# A nanobody interface on coiled-coil-helix-coiled-coil-helix domain-containing protein 7

An arginine, with its long aliphatic stem and charged, hydrogen-bonding tip, distinguished the binding site on coiled-coil-helix-coiled-coil-helix domain-containing protein 7 from Hexapoda. Every structure and binding outcome described here was computed, and none was measured.

Target sequence: MKEDSDERLKRPPHQTNAFKNPCAKEEAMSYKCLDENNFDREKCAIYFANYTKCQEFWTKIRAERRAKGIKPYLPFPEERERIKAEYMKSKEK

Starting nanobody: QVQLVESGGGLVQPGRSLRLSCAASGYTLSGHALAWYRQAPGKQRELVASISSGGSTRYADSVKGRFTISRDNGKNTVYLQMNSLKPEDTAVYYCNVLLGPYWGQGTQVTVSS

The two are predicted to dock like this:
């Protein structure tokens, strides 16, 4: 077995990082692709693009909220999925 | 305007050490996963080491125990400490923002007696 008790170590600090990182899911999917493809980045380009778009989006949202004085500049996690979904719907065409 | 510049490469004898640096300008490395890749003549570029935004590290089996990746967010720099160098470590080493499109130009490491 190449793993030494990973099922016991559910990495609780990851959840704290996800609170501060609105692109944690996109990052995780990118790493999963790399792990599955022996770190061949070309096979994972679509995942990297998705992660980059996520980061650009939240950078834009934080900048807009800073300009309006709306704190926290990074929205709380429960608002993020709604804000992201509204943006994606507006770009659907 | 994004630049990643590697330095610290050179010609060294087997068993010696080198420390590579990659300094970024026009881009803040904090919050991003970083990696070192290498490419030897006639071979495909391969992962050497990566470090996540949270500090978790990963290494290729061939360098595990000998190489250490680290980051200094205050200096906007990622490092690769390479100990116990072997001839098979000879390659051009590239730093990269792991999940993004930015690469350095590379620095040559040659390990030869």
């Amino acid at each position: 077995m190449k793993e030494d008790s990973d099922e016991r170590l559910k990495r609780p600090p990851h959840q704290t990082n996800a609170f501060k990182n609105p692109c944690a899911k996109e990052e995780a999917m990118s790493y999963k692709c790399l792990d599955e493809n022996n770190f061949d980045r070309e096979k994972c380009a679509i995942y990297f693009a998705n992660y980059t778009k996520c980061q650009e989006f939240w950078t834009k949202i934080r900048a807009e909220r800073r300009a309006k004085g709306i704190k926290p500049y990074l929205p709380f996690p429960e608002e993020r999925e709604r804000i992201k979904a509204e943006y994606m719907k507006s770009k659907e065409k | 305007q994004v630049q990643l510049v590697e330095s610290g490469g050179g010609l060294v004898q087997p068993g010696r050490s080198l420390r590579l640096s990659c300094a970024a300008s026009g881009y803040t490395l904090s919050g991003h996963a970083l990696a070192w890749y290498r490419q030897a003549p006639g071979k495909q570029r391969e992962l050497v080491a990566s470090i996540s935004s949270g500090g978790s590290t990963r290494y290729a089996d061939s360098v595990k125990g000998r190489f250490t990746i680290s980051r200094d967010n205050g200096k906007n720099t990622v490092y690769l400490q390479m100990n116990s160098l072997k001839p098979e470590d000879t390659a051009v080493y590239y730093c990269n923002v792991l999940l993004g499109p930015y690469w350095g130009q590379g620095t040559q490491v040659t390990v030869s007696s």

Numbering runs sequentially along each chain, without an antibody scheme. Swapped residues always belong to the nanobody, and their contact partners to the target.

That arginine, the target's Arg41, initially lay against the nanobody's framework residues Tyr37 and Trp103 and hydrogen-bonded to the CDR3 backbone at Leu98 and Gly100. Nearby, the target presented a loop residue, Phe39, and a helical face including Tyr31, Leu34, Phe48 and Tyr51. Each candidate was made from and compared with the best design so far, called the reference.

## CDR3 and the helical face

The first candidate combined S53A and R58K in CDR2 with L99F and Y102R in CDR3. Leu99 had rested on Glu27, Ser30, Phe48 and Tyr51, while Arg58 had covered Phe39 and formed a salt bridge with Asp35. Ser53 and Tyr102 had no stable partners.

Predicted binding was greatly improved, and this candidate became the reference. Phe99 additionally reached Tyr31 and Leu34, Arg102 and Val97 gained backbone hydrogen bonds to Arg41, and Lys58 kept Phe39 without the salt bridge. The broader ring probably covered the hydrophobic face better, although no single swap could be credited.

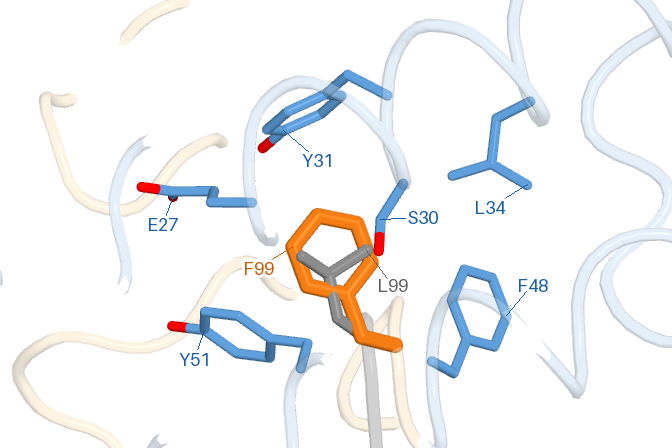
L99F, with the old side chain in gray and the new in orange, among the target's Glu27, Ser30, Tyr31, Leu34, Phe48 and Tyr51 in blue. Throughout, dashed lines are the polar contacts of just the one model drawn; a bond that most other predictions lack is treated as absent in the text.

Next, F99W enlarged the ring on the helical face, while S52N replaced a CDR2 serine that grazed Tyr31. The candidate underperformed heavily in silico and could not be placed reliably on the target. Tryptophan may have been too bulky, but the asparagine could also have contributed.

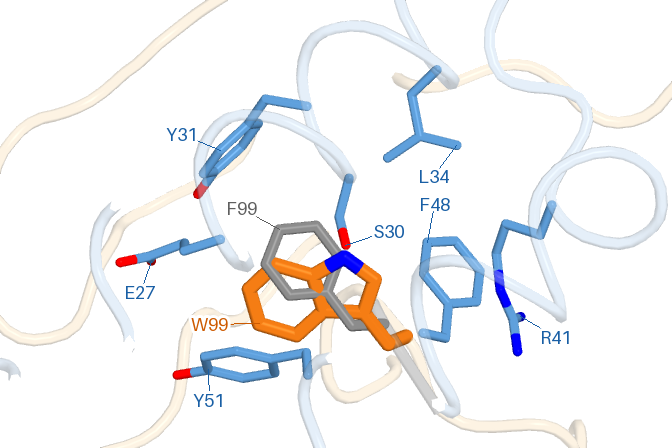
F99W beside the target's Tyr31, Leu34, Phe48 and Tyr51.

Another candidate joined S30A and A53S, at nanobody positions without lasting contacts, to F99L and R102Y, which reverted the residues facing the helices and Arg41. The modelled interface deteriorated sharply. Leu99 missed Leu34, the backbone bonds from positions 97 and 102 to Arg41 vanished, and Ser53 only brushed Glu27. The CDR3 losses were the likeliest cause.

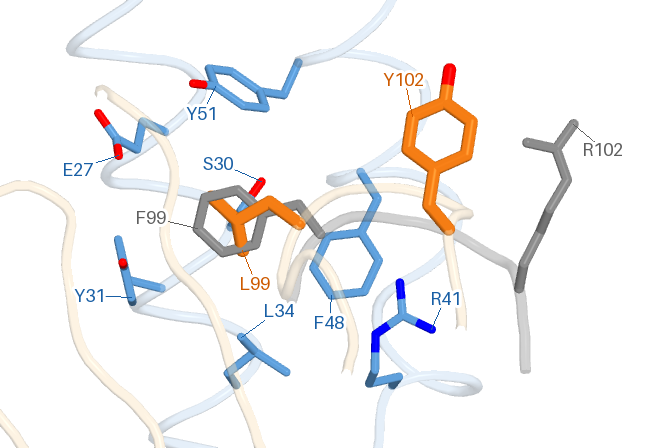
F99L and R102Y near the target's Tyr31, Leu34, Arg41 and Phe48.

## CDR1 and CDR3 around Tyr31 and Arg41

H32N changed a CDR1 histidine with no regular target contact, and P101L a CDR3 proline at the edge of Arg41. Together they were predicted to weaken binding greatly, leaving no dependable pose. The old contacts did not explain this, though either residue might have shaped its loop.

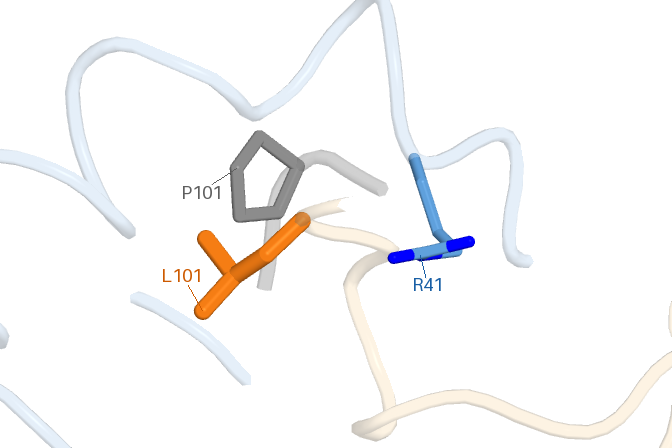
P101L, overlaid on the reference pose, beside the target's Arg41.

H32Q was then combined with A33E, at an alanine skimming Tyr31, and with F99L and R102Y at the helical face and Arg41. This set was computed to be strongly unfavorable, and its placement was uncertain. A carboxylate beside the Tyr31 ring may have compounded the CDR3 reversions.

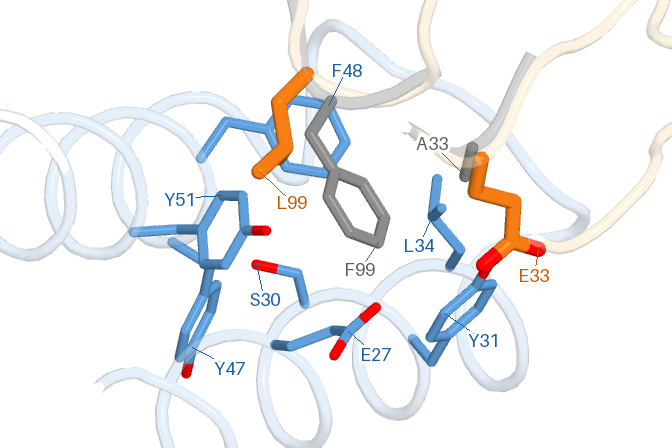
F99L and A33E, overlaid on the reference pose, near the target's Tyr31, Tyr47, Phe48 and Tyr51.

A33P and S52R altered residues on the fringe of Tyr31. They came with N96D and R102S, where the asparagine had leaned on Arg41 and the arginine had bonded to it through the backbone.

Predicted binding was much reduced. Pro33 and Arg52 both settled against Tyr31, and Asp96 formed a salt bridge with Arg41, but Leu98 lost Tyr31 and Ser102 made no stable contact. Apparently the added packing and complementary charge could not make up for the disturbed CDR3.

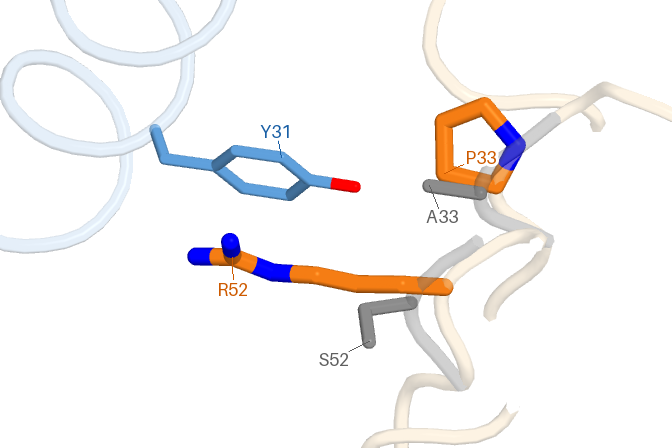
S52R and A33P beside the target's Tyr31.

L98Y replaced the leucine spanning Tyr31, Leu34 and Phe39, and P101Q the proline bordering Arg41. The pair was predicted to weaken binding severely, and no trustworthy complex emerged. A larger, partly polar tyrosine may have fitted poorly in the leucine's hydrophobic niche, although the glutamine's effect was unresolved.

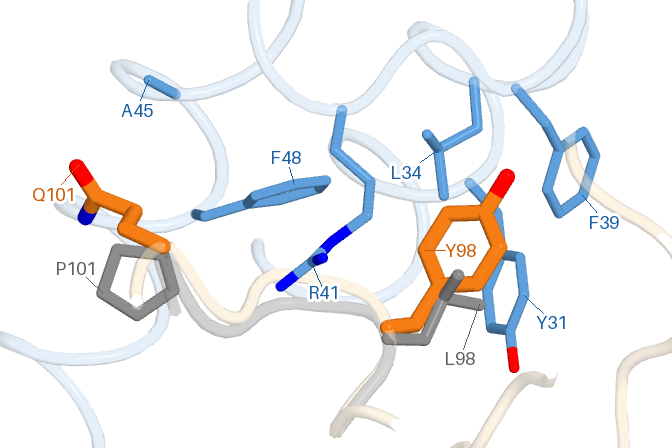
L98Y and P101Q, overlaid on the reference pose, near the target's Tyr31, Leu34, Phe39 and Arg41.

F99L and R102Y were also tried on their own, replacing the ring on the helical face and the arginine whose backbone met Arg41. The modelled interface deteriorated markedly. Leu99 reached neither Tyr31 nor Leu34, and positions 97 and 102 lost their bonds to Arg41. Phe99 and Arg102 thus mattered as a pair, though their shares remained unknown. Because Arg102 bonded through its backbone, its side chain may have acted on loop conformation.

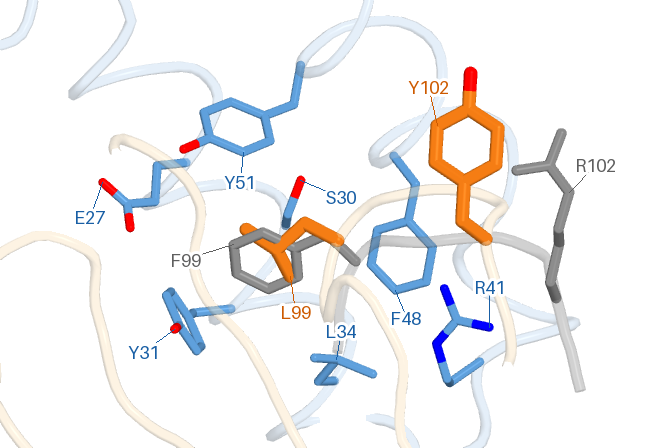
F99L and R102Y with the target's Tyr31, Leu34, Arg41 and Tyr51.

## CDR2, CDR3 and the Phe39 loop

S50G and K58R concerned CDR2 residues at Phe39, which Ser50 brushed and Lys58 lay against. The combination was computed to be highly unfavorable and gave no convincing pose. Since the starting design had accommodated Arg58, suspicion fell more on glycine, which might have loosened the strand.

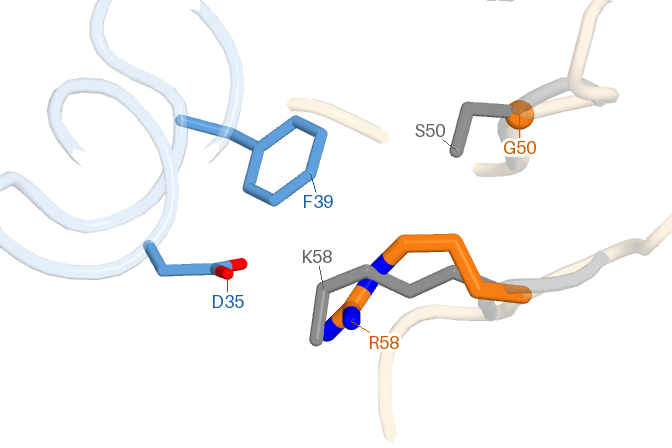
K58R and S50G, overlaid on the reference pose, near the target's Asp35 and Phe39.

S50G was next paired with S52N, changing serines in light contact with Phe39 and Tyr31, respectively. Predicted binding was again greatly reduced, with the orientation unresolved. Such marginal contacts hardly accounted for the loss, suggesting a structural role for one or both serines.

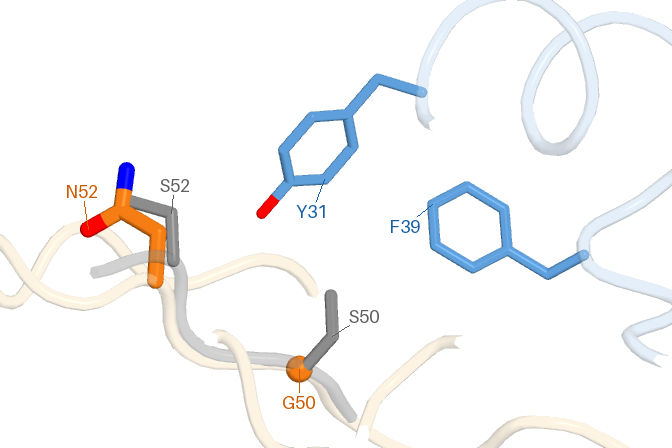
S52N and S50G, overlaid on the reference pose, beside the target's Tyr31 and Phe39.

A further candidate carried S50A at the margin of Phe39, F99V on the helical face, and G100S and R102Y at backbone partners of Arg41. It fell far short of the reference in silico and lacked a credible pose. Valine was plausibly too short to span the face, but the accompanying swaps obscured its role.

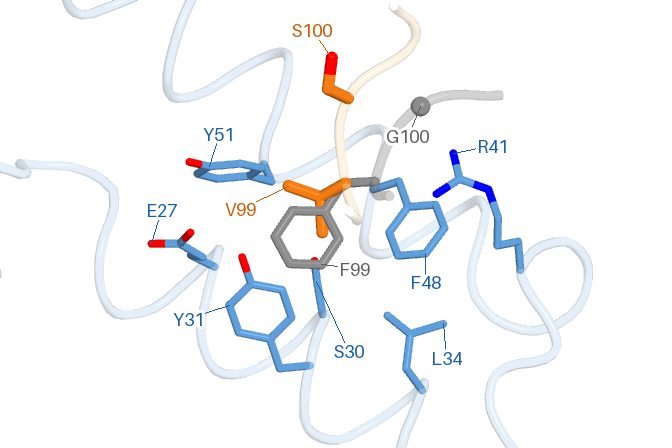
F99V and G100S near the target's Tyr31, Arg41, Phe48 and Tyr51.

K58N shortened the side chain covering Phe39, while G100S added one to the glycine bonded to Arg41. These swaps were predicted to weaken binding substantially, and the nanobody found no well-defined position. Asparagine lacks lysine's long aliphatic stem, and serine may have resisted a backbone conformation open to glycine.

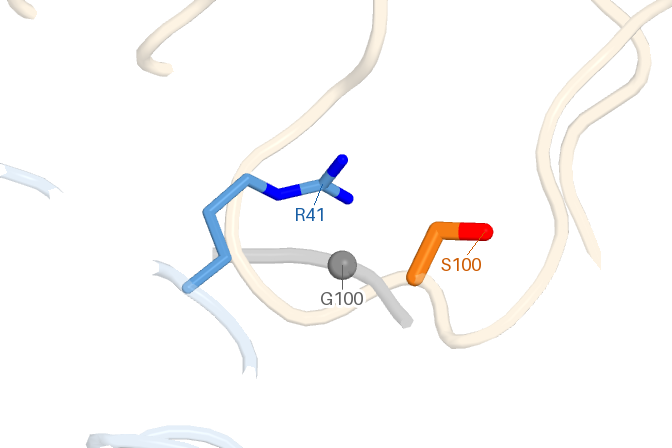
G100S, overlaid on the reference pose, beside the target's Arg41.

The same K58N swap at Phe39 was combined with H32S, at the histidine without a steady partner. This candidate also underperformed by a wide margin in silico, with no reliable placement. Lost packing on Phe39 or an altered CDR1 could each have been responsible.

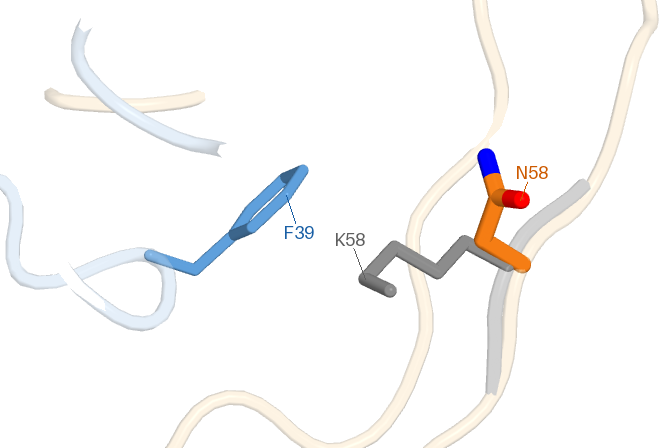
K58N, overlaid on the reference pose, beside the target's Phe39.

## The CDR3 loop beside Arg41

Y27D replaced a CDR1 tyrosine that had no persistent target contact, and P101L again replaced the proline grazing Arg41. Predicted binding was improved, and both swaps passed into the new reference.

Leu101 packed against Arg41, Glu42 and Phe48, whereas Asp27 had no stable partner and Leu98 gave up its backbone bond to Arg41. Leucine probably suited the aromatic ring and the aliphatic stems of the charged residues. The contrast with the earlier P101L candidate suggested that H32N had been harmful, that Y27D helped indirectly, or both.

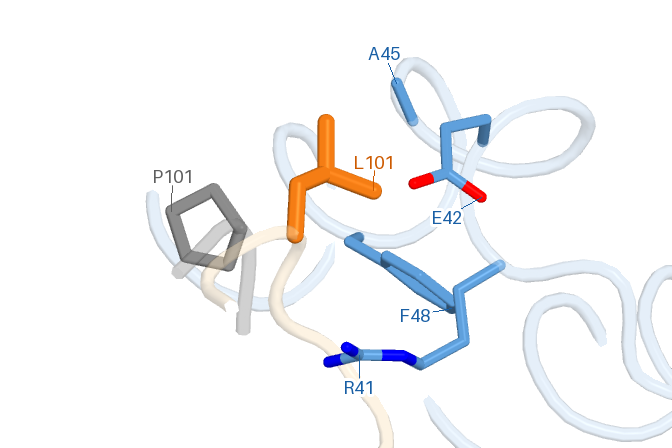
P101L among the target's Arg41, Glu42, Ala45 and Phe48.

From this reference, S30A altered a nanobody serine with no steady contact, while F99L, L101P and R102Y reverted the CDR3 residues meeting the helical face, Glu42 and Arg41. The modelled interface deteriorated severely, and no pose could be trusted. The loop had presumably surrendered too much packing and hydrogen bonding at once.

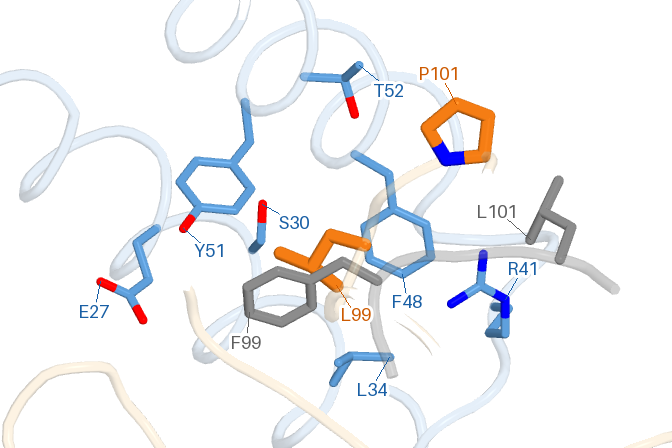
F99L and L101P near the target's Leu34, Arg41, Phe48 and Tyr51.

Another candidate combined N96S, L98I, F99Y and L101Y. Asn96 had contacted Arg41; Leu98, the patch of Tyr31, Leu34 and Phe39; Phe99, the helical face; and Leu101, Arg41, Glu42 and Phe48. The set was computed to be strongly unfavorable and yielded no clear binding mode. Altered branching and added hydroxyls may have spoiled a close fit, but no swap could be singled out.

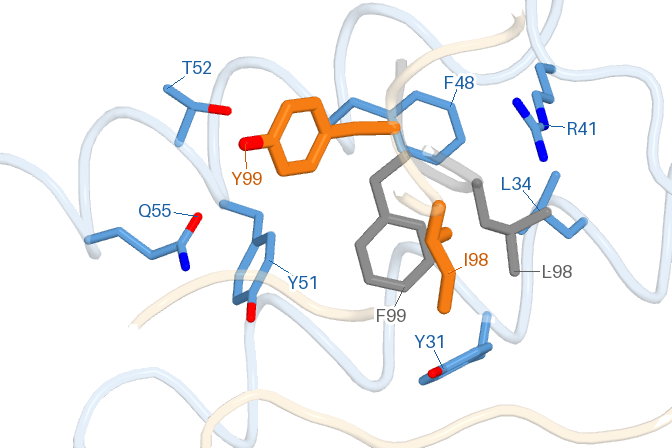
F99Y and L98I near the target's Tyr31, Leu34, Phe48 and Tyr51.

## What the target asks of a binder

The best design carried Y27D, S53A, R58K, L99F, P101L and Y102R. It far outperformed the starting nanobody in silico, although its predicted interface was only moderately certain.

Final nanobody: QVQLVESGGGLVQPGRSLRLSCAASGDTLSGHALAWYRQAPGKQRELVASISAGGSTKYADSVKGRFTISRDNGKNTVYLQMNSLKPEDTAVYYCNVLFGLRWGQGTQVTVSS

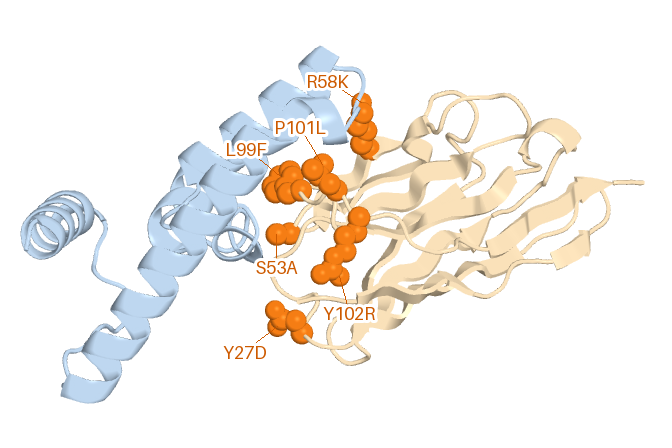
The final complex, with the target in pale blue, the nanobody in pale orange and the side chains changed from the start as orange spheres.

The predictions favored a CDR3 that laid hydrophobic side chains across the target: Leu98 on Tyr31, Leu34 and Phe39, Phe99 across the helical face to Tyr51, and Leu101 against Arg41, Glu42 and Phe48. The target's Arg41 was best served by backbone hydrogen bonds from Val97, Gly100 and Arg102, with Asn96, Tyr37 and Trp103 packed around it. Its Phe39 was covered by the nanobody's Leu47 and the long side chain of Lys58, while Tyr37 bonded to its backbone.

The predictions argued most directly against reverting the nanobody's Phe99 and Arg102 together, and a salt bridge to Arg41 did not compensate for lost CDR3 contacts. More tentatively, because swaps came in groups, they disfavored other residues at positions 98 to 100, a short side chain at 58, and changes to His32, Ser50 or Ser52, even though these residues scarcely met the target.